# Lecture notes: a nanobody against a FeoA family protein

## The two chains and the site

The target is a FeoA family protein from Bacteroidota, and the shown sequence may be one domain of it. FeoA proteins are associated with bacterial ferrous iron uptake. The binder is a nanobody, numbered sequentially along the chain shown rather than by an antibody scheme.

Target sequence: MKLSQLNKGEQGIIKEFTDLEMSVKLMEMGCLPGEVIKVERIAPLGCPIAVSISGYQLSLRVQEASTIELI

Starting nanobody sequence: QVQLVETGGGLVQAGGSLRLSCAASGNSISIYWMGWFRQAPGKQRELVAAITRGGIIVYADSVKGRFTISRDNTKGSVYLQMNSLKPEDTAVYYCAANRIESGRPPRMYWGRGTQVTVSS

The predicted pose of the binder on its target:
């Protein structure tokens, strides 16, 4: 299951990344394997997606979220 | 700030075992996400195993059942026990740390890496 498939209020545990180059950016932004990530809000056009990880919030484009596999 | 030093790499025959250690200096590692990554020649760096501040452990599918990550918060160390090693496990192995907290951008800390070579 990918992060981009979650609805508002849903969460998952980050397992791995389907794009290794993107993963460097995502991990630097706090998207770390094993951490719980929650979709807080999805903008009206479906992008960006606001997420939270341990109280830290960030916005992801759908293409970024689509590279995050959840457990 | 965290400084990470890997030890325990080396040359080993296929089927053998190695134990990597990562000593962290500075703040206690109990408040950090800790991970092991590896990079083989000509390939991109990939996650091997991680352990969160809350104790959740994640493994790459290629190492499940063979590798075990653990940590000793009193010594400030994280370990990777590597059993049933295969030639495809040959890589430079890096220890990494990150501390996610509200109000601050996260920052990844990397060790210098240790070479693991598995001969057939």
């Amino acid at each position: 299951m990918k992060l981009s498939q979650l609805n508002k209020g849903e969460q998952g545990i980050i397992k791995e990344f389907t794009d290794l180059e993107m993963s460097v950016k995502l991990m630097e932004m706090g998207c770390l394997p094993g951490e719980v990530i929650k979709v807080e809000r999805i903008a009206p056009l479906g992008c960006p997606i606001a997420v939270s990880i341990s109280g830290y919030q960030l916005s992801l484009r759908v293409q970024e979220a689509s590279t995050i596999e959840l457990i | 700030q965290v400084q990470l030093v890997e030890t325990g790499g080396g040359l080993v025959q296929a089927g053998g075992s190695l134990r990597l250690s990562c000593a962290a200096s500075g703040n206690s590692i109990s408040i950090y996400w800790m991970g092991w990554f590896r990079q083989a020649p000509g390939k991109q760096r990939e996650l091997v195993a991680a352990i969160t501040r809350g104790g959740i452990i994640v493994y790459a599918d290629s190492v499940k059942g063979r590798f075990t990550i653990s940590r000793d918060n009193t010594k400030g160390s994280v370990y990777l026990q590597m059993n049933s090693l295969k030639p495809e496990d040959t890589a430079v192995y890096y220890c990494a740390a990150n501390r996610i907290e509200s109000g601050r951008p996260p920052r990844m800390y990397w060790g210098r890496g240790t070479q693991v070579t598995v001969s057939s």

Every structure here is modelled, and every verdict on binding is a computed judgement of how good the predicted interface looked. Nothing was measured, so whether any of these designs really binds is unknown.

The target site combined a helix carrying Leu20, Glu21, Val24, Met27 and Glu28, a loop with Gly30, Leu32 and Pro33, and strands contributing Lys15, Gly34, Glu35, Ile53 and Tyr56. It was largely nonpolar, with acidic residues around it. In the starting model, the nanobody's Trp33 (CDR1) and Ile100 (CDR3) covered its middle, CDR2 lay along Gly34, and the end of CDR3 reached the helix.

Each round substituted nanobody residues in the best design so far, the baseline.

## Trp33 and the center of the site

The effect of Trp33Arg/Val58Pro/Pro106Leu on binding, judged against the baseline, was predicted to be a large reduction, and the baseline stood. Trp33 had packed on the target's Leu32, Pro33 and Glu35 and hydrogen-bonded to the backbone of Pro33. Val58 had covered Lys15 and Pro33, and Pro106 had covered Met29, Gly30 and Tyr56. The model could not place the variant reliably, so its new contacts are unknown. Putting a charged side chain where Trp33 met nonpolar residues may have contributed.

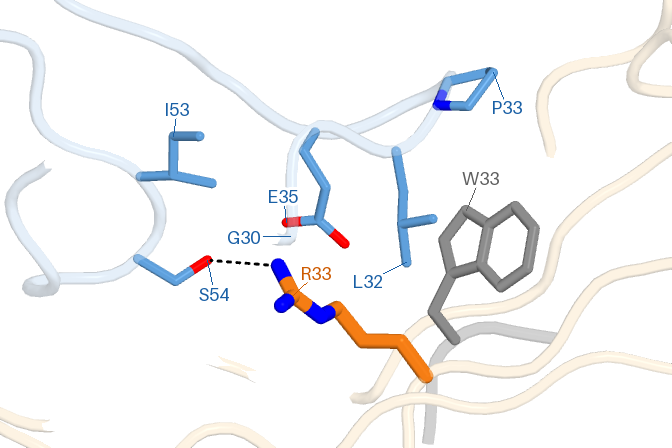
Close-up of Trp33Arg, with the old side chain in gray, the new one in orange and target residues including Leu32, Pro33 and Glu35 in blue. Here and below, any dashes link polar atoms that lie close in one sampled model; the discussion ignores those that don't recur across predictions.

Once Ile56Leu/Asn98Lys/Pro106Asn was introduced, the interaction was predicted to weaken greatly, and the baseline was kept. Leu56 held the target's Gly34 and added Ile13, while Lys98 kept Leu32 and hydrogen-bonded to the backbone of Glu28. Asn106, however, only grazed Glu28, and the unchanged Ile100 lost Leu32 and Glu35. The likeliest reason is lost nonpolar packing in CDR3, though the three changes were not separated.

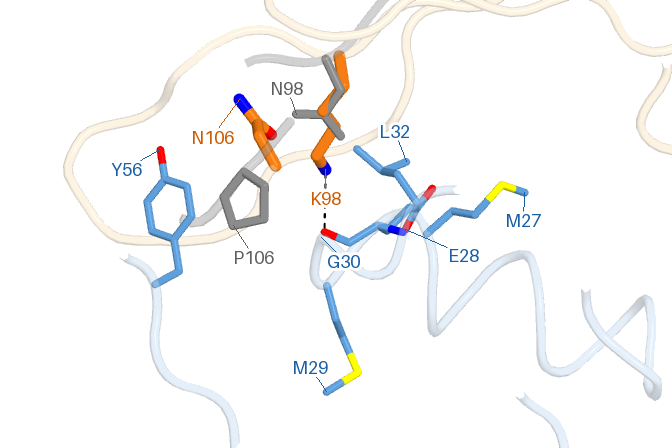
Close-up of Asn98Lys and Pro106Asn near target residues Met27, Glu28, Met29, Gly30, Leu32 and Tyr56.

The effect of Trp33Tyr/Ile100His/Glu101Leu on binding was predicted to be strongly negative, leaving the baseline in place. Ile100 had filled a patch formed by the target's Gly30, Leu32, Glu35, Ile53 and Tyr56, while Glu101 had only brushed Tyr56. No dependable placement emerged for the variant. Histidine is more polar than isoleucine, which may have suited that patch poorly, but the loss of Trp33 could equally have mattered.

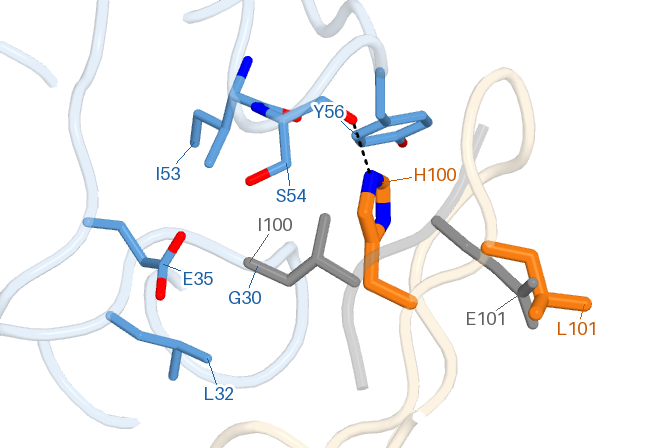
Close-up of Ile100His and Glu101Leu near target residues Gly30, Leu32, Glu35, Ile53 and Tyr56.

Our calculations indicated that Trp33Ile/Ile56Asp/Asn98Leu strongly disfavored complex formation with the target, so the baseline was unchanged. The starting residues had packed on Leu32, Pro33 and Glu35 (Trp33), Gly34 (Ile56) and Leu32 (Asn98). Again the model gave no trustworthy position for the replacements. Isoleucine is nonpolar but much smaller than tryptophan, so lost coverage is a plausible factor.

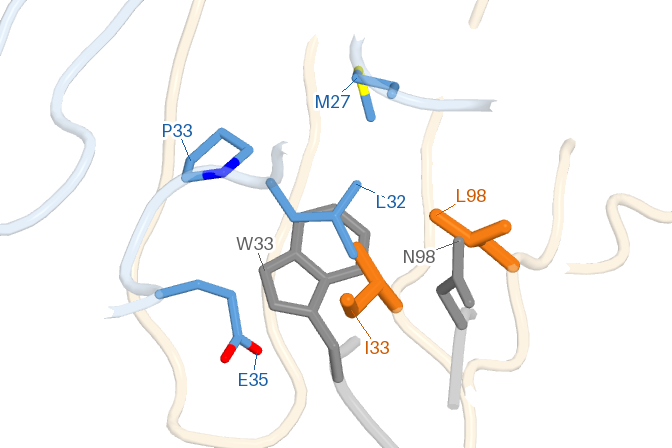
Close-up of Trp33Ile and Asn98Leu near target residues Met27, Leu32, Pro33 and Glu35.

The Ile56Val/Ser102Tyr/Pro106Gly substitution was predicted to be about neutral with respect to affinity for the target, and the baseline was retained. Val56 still packed on the target's Gly34, but Tyr102 lost the slight contact Ser102 had made with Ser54 and Gly55, and Gly106 gave up the packing of Pro106. The nanobody also shifted: its Tyr32 now packed on Leu32 and Glu35 and hydrogen-bonded to Glu35. These new contacts may have offset the losses.

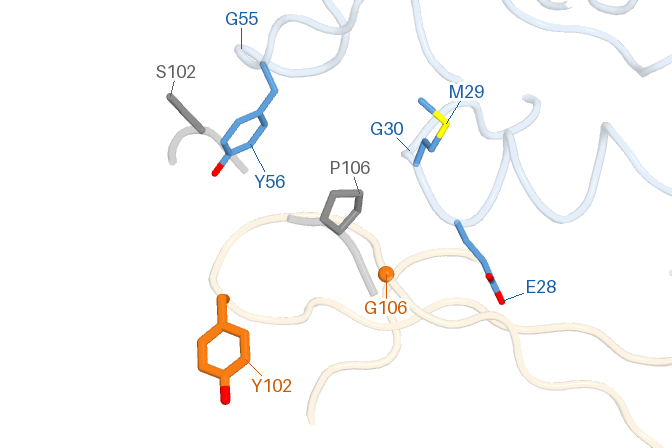
Close-up of Pro106Gly and Ser102Tyr near target residues Glu28, Met29, Gly30, Gly55 and Tyr56.

Scoring Trp33Val/Ile100Tyr/Pro105Tyr suggested much poorer binding to the target, and the baseline held. Trp33 and Ile100 had together covered the center of the site, whereas Pro105 had lightly touched the target's Tyr56. The predicted placement was too uncertain to read contacts from. Swapping a large side chain for a small one at 33 and the reverse at 100 may have disturbed the fit.

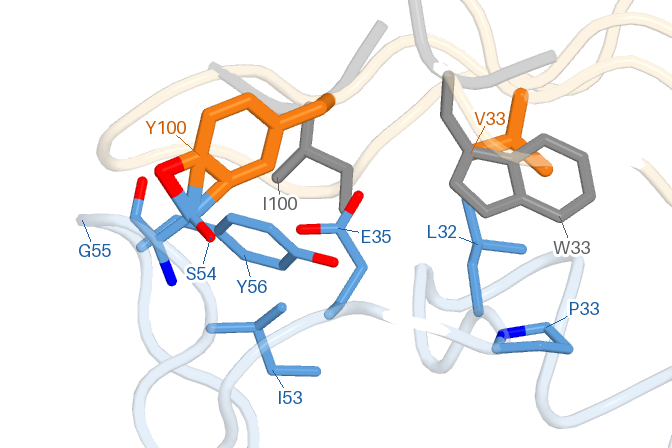
Close-up of Ile100Tyr and Trp33Val near target residues Leu32, Pro33, Glu35, Ile53 and Tyr56.

## Residue 56 and the Gly34 strand

The effect of Ile56Arg/Glu101Leu/Ser102Ala on binding, judged against the baseline, was predicted to be an improvement, and this design became the new baseline. Ile56 had packed only on the target's Gly34. Arg56 kept that contact, added Ile13 and hydrogen-bonded to the backbone of Gly34. Leu101 and Ala102 still made only marginal contacts. Arginine's long, polar-ended side chain offers a plausible reason, although the other two changes came with it.

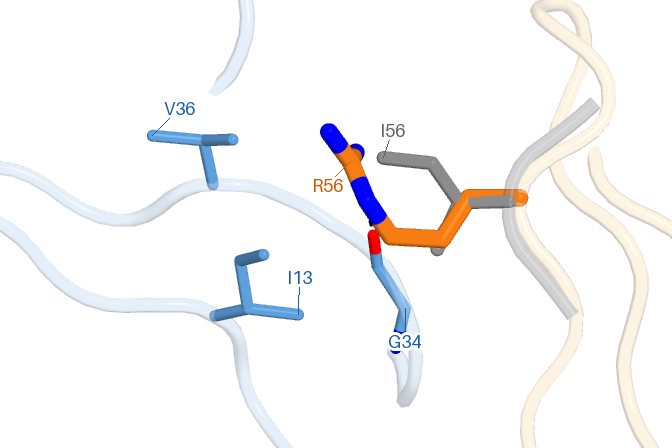
Close-up of Ile56Arg near target residues Ile13, Gly34 and Val36.

## CDR3 from tip to stem

Once Ala102Val/Pro105Ala/Met108Glu was introduced, the interaction was predicted to weaken greatly, so the baseline remained. Met108 had packed on the target's Met27, with its backbone hydrogen-bonded to Glu28; Ala102 and Pro105 had been peripheral. The variant had no reliable pose. Glutamate would bring negative charge close to the target's Glu28 and replace a nonpolar contact with Met27, a likely but unproven cause.

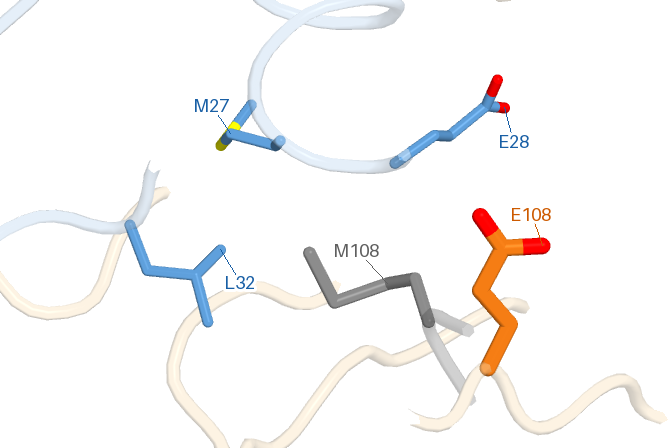
Close-up of Met108Glu near target residues Met27, Glu28 and Leu32.

The effect of Ile100Gln/Gly103Trp/Met108Phe on binding was predicted to be negative, and the baseline was kept. Gln100 merely skimmed the target's Ser54 and Tyr56, where Ile100 had packed on five residues. Trp103 found no lasting contact. Phe108 packed on Met27, Glu28 and Leu32, more than Met108 had. The polar glutamine's loss of nonpolar packing is the plainer explanation.

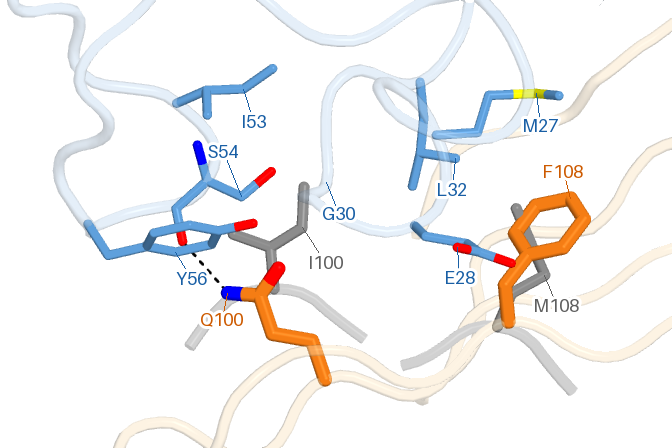
Close-up of Ile100Gln and Met108Phe near target residues Met27, Glu28, Leu32, Ile53 and Tyr56.

Our calculations indicated that Thr52Arg/Asn98Trp/Ile100Met strongly disfavored complex formation with the target, and the baseline did not change. Thr52 had packed on the target's Gly34 and Glu35. Asn98 had hydrogen-bonded to the backbone of Met27 while packing on Leu32, and Ile100 had filled its central patch. With no dependable pose, the contacts cannot show which change did the damage.

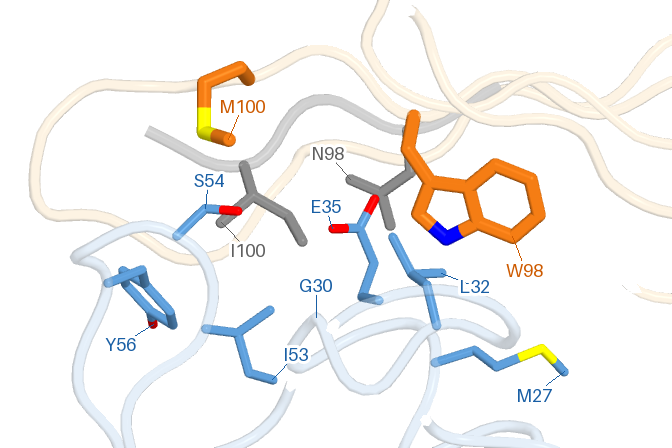
Close-up of Ile100Met and Asn98Trp, laid onto the earlier design's pose, near target residues Met27, Leu32, Glu35, Ile53 and Tyr56.

## The Lys15 and Pro33 side

The Val58Ile/Arg104Leu substitution was predicted to be about neutral with respect to affinity for the target, and the baseline was retained. Val58 had packed on the target's Lys15 and Pro33; Ile58 packed on Gly34 instead. Residue 104 brushed Tyr56 both before and after. One nonpolar contact may simply have compensated for another.

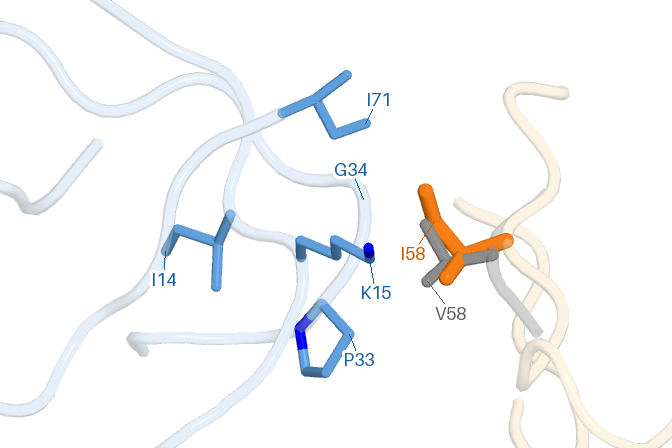
Close-up of Val58Ile near target residues Ile14, Lys15, Pro33, Gly34 and Ile71.

Scoring Trp33Leu/Asn98Trp suggested much poorer binding to the target, leaving the baseline in place. Leu33 kept only the target's Pro33, losing Leu32, Glu35 and the hydrogen bond. Trp98 kept its hydrogen bond to the backbone of Met27 and its packing on Leu32, and added packing on Met27. The nanobody shifted, and Thr52 lost Gly34. Leucine's smaller size at 33 is a reasonable suspect.

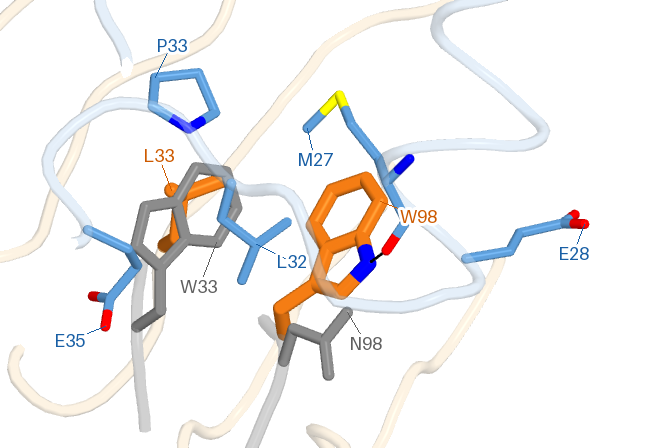
Close-up of Trp33Leu and Asn98Trp near target residues Met27, Glu28, Leu32, Pro33 and Glu35.

## The margins of the interface

The effect of Ile57Thr/Pro105Glu on binding, judged against the baseline, was predicted to be an improvement, and the design became the new baseline. Residue 57 had no lasting target contact in either version, and residue 105 only grazed the target's Tyr56 in both. Trp33 even lost its packing on Glu35. The contacts do not explain the gain.

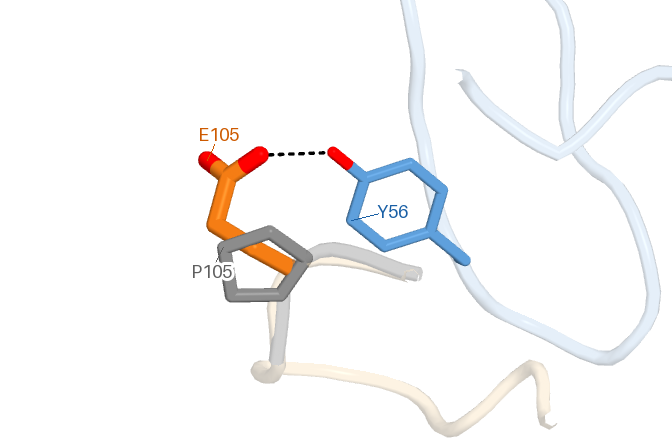
Close-up of Pro105Glu near target residue Tyr56.

Once Thr52Pro/Arg53Gln/Ala102Val was introduced, the interaction was predicted to weaken greatly, and the baseline stood. Pro52 kept the target's Gly34 but lost Glu35. Gln53 still brushed Glu35, and Val102 packed on Gly55 as Ala102 had. Arg56 lost its packing on Gly34 and its side-chain hydrogen bond there, leaving one between the two backbones. Disturbance of Arg56 may explain part of the drop.

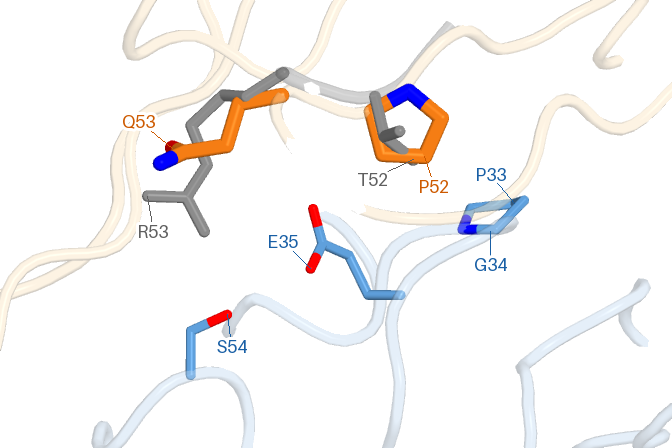
Close-up of Thr52Pro and Arg53Gln near target residues Pro33, Gly34, Glu35 and Ser54.

The effect of Ile31Asp/Ile100Leu/Leu101Glu on binding was predicted to be positive, and this design was carried forward as the baseline. Residue 31 made no steady target contact before or after, and residue 101, now returned to its starting glutamate, still only touched Tyr56. Leu100 kept the target's Gly30, Leu32, Ile53 and Tyr56, exchanging Ser54 for Glu35. Leucine kept the patch nonpolar, but these small contact changes do not clearly account for the gain.

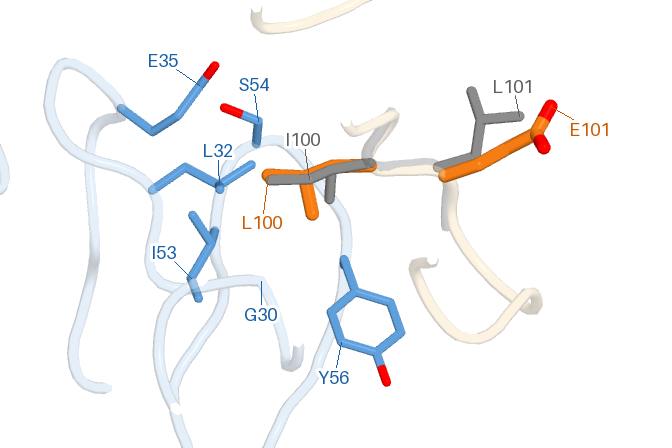
Close-up of Ile100Leu and Leu101Glu near target residues Gly30, Leu32, Glu35, Ile53 and Tyr56.

## The center and its neighbors

Our calculations indicated that Trp33Ser/Thr52Ser/Leu100Ile strongly disfavored complex formation with the target, so the baseline was kept. Ser33 retained only the target's Leu32, Ser52 barely reached Pro33, and Ile100 lost Glu35 and Tyr56 while gaining Ser54. Arg53 formed a salt bridge with Glu35, evidently without compensating. Serine's small, polar side chain probably left the center poorly covered.

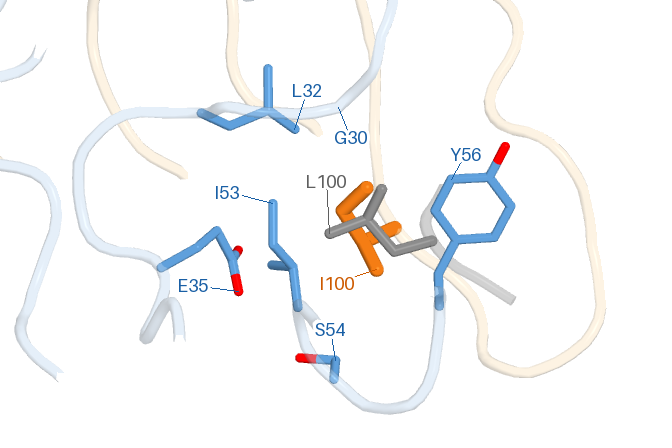
Close-up of Leu100Ile near target residues Gly30, Leu32, Glu35, Ile53 and Tyr56.

The Leu100Ile/Pro106Asp substitution was predicted to reduce affinity for the target, and the baseline remained. Ile100 kept the target's Leu32, Glu35 and Tyr56 but lost Gly30 and Ile53. Asp106 only skimmed the residues Pro106 had packed on, along with Glu28. A new salt bridge from Asp61 to Lys15 did not rescue the design. An added negative charge near Glu28 may have been unfavorable.

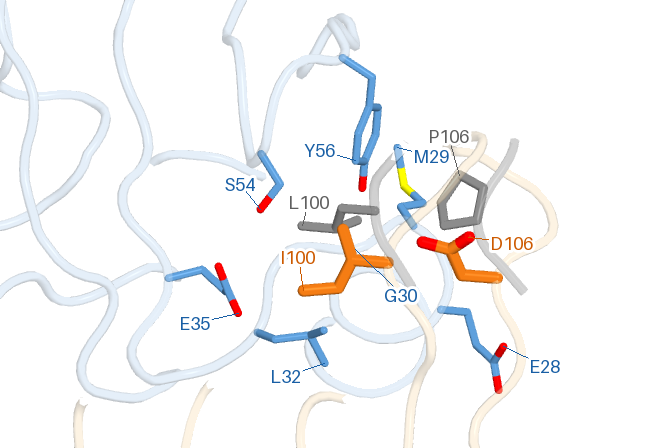
Close-up of Leu100Ile and Pro106Asp near target residues Glu28, Met29, Gly30, Leu32 and Tyr56.

Scoring Thr52Leu/Arg56Gly/Arg104Gly suggested poorer binding to the target, and the baseline was not replaced. Leu52 kept packing on the target's Gly34 and Glu35, and Gly104 still brushed Tyr56. Gly56, lacking a side chain, lost Ile13, Gly34 and the hydrogen bond to Gly34's backbone. That loss is the most visible reason, though not an isolated one.

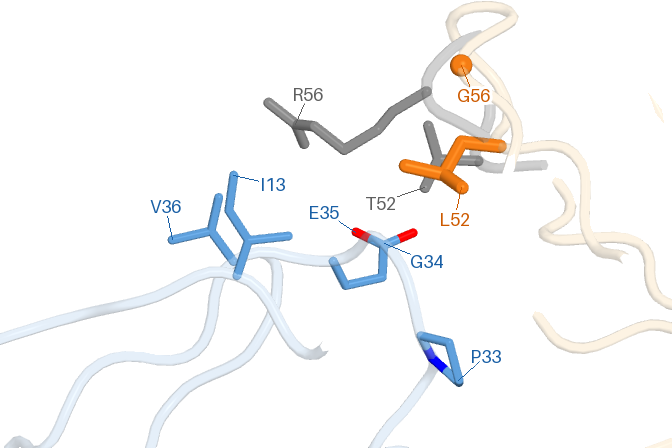
Close-up of Thr52Leu and Arg56Gly near target residues Ile13, Pro33, Gly34, Glu35 and Val36.

## The finished complex

The best design overall was the one carrying Ile31Asp, Ile56Arg, Ile57Thr, Ile100Leu, Ser102Ala and Pro105Glu relative to the start, with Glu101 restored. It was predicted to bind far better than the starting nanobody.

Final nanobody sequence: QVQLVETGGGLVQAGGSLRLSCAASGNSISDYWMGWFRQAPGKQRELVAAITRGGRTVYADSVKGRFTISRDNTKGSVYLQMNSLKPEDTAVYYCAANRLEAGREPRMYWGRGTQVTVSS

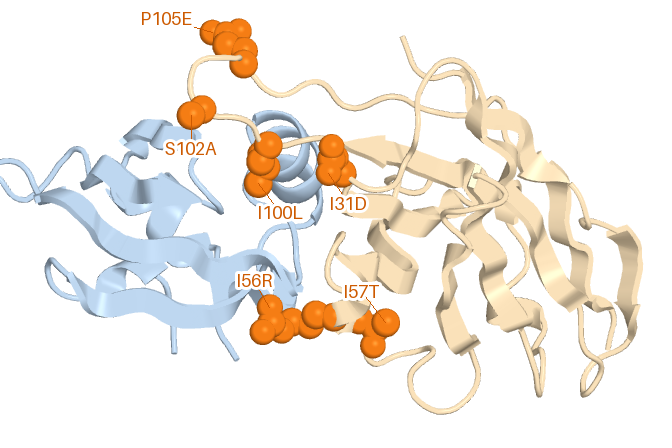
The whole final complex, with the target in pale blue, the binder in pale orange and the side chains that differ from the start as orange spheres.

## What this target wants from a binder

The predictions favor a large aromatic residue, specifically tryptophan, at position 33, against the target's Leu32 and Pro33. Arginine, tyrosine, isoleucine, valine, leucine and serine all appeared in designs that fell far behind, though always with other changes. Position 100 favors a nonpolar side chain that fills the patch around Leu32, Ile53 and Tyr56. Leucine sits in the best design and isoleucine served earlier ones, whereas designs with histidine, tyrosine, glutamine or methionine lost ground.

At position 56, arginine looks most useful, since it reaches Ile13 and the backbone of Gly34. Valine was tolerated in a shifted pose, and the designs with leucine, aspartate or glycine fared worse. Asn98 and Thr52 are best left alone, as every design that changed them declined. Met108 suits the nonpolar surface of Met27, and an acidic residue there, near Glu28, is best avoided. Position 58 accepted valine or isoleucine, while the design with proline failed. Pro106 is a sensible default, but its value is less certain, because a design with glycine there held level.

The margins deserve modesty. Asp31, Thr57 and Glu105 came with predicted gains that their contacts do not explain, so testing each alone would teach more than copying them as rules.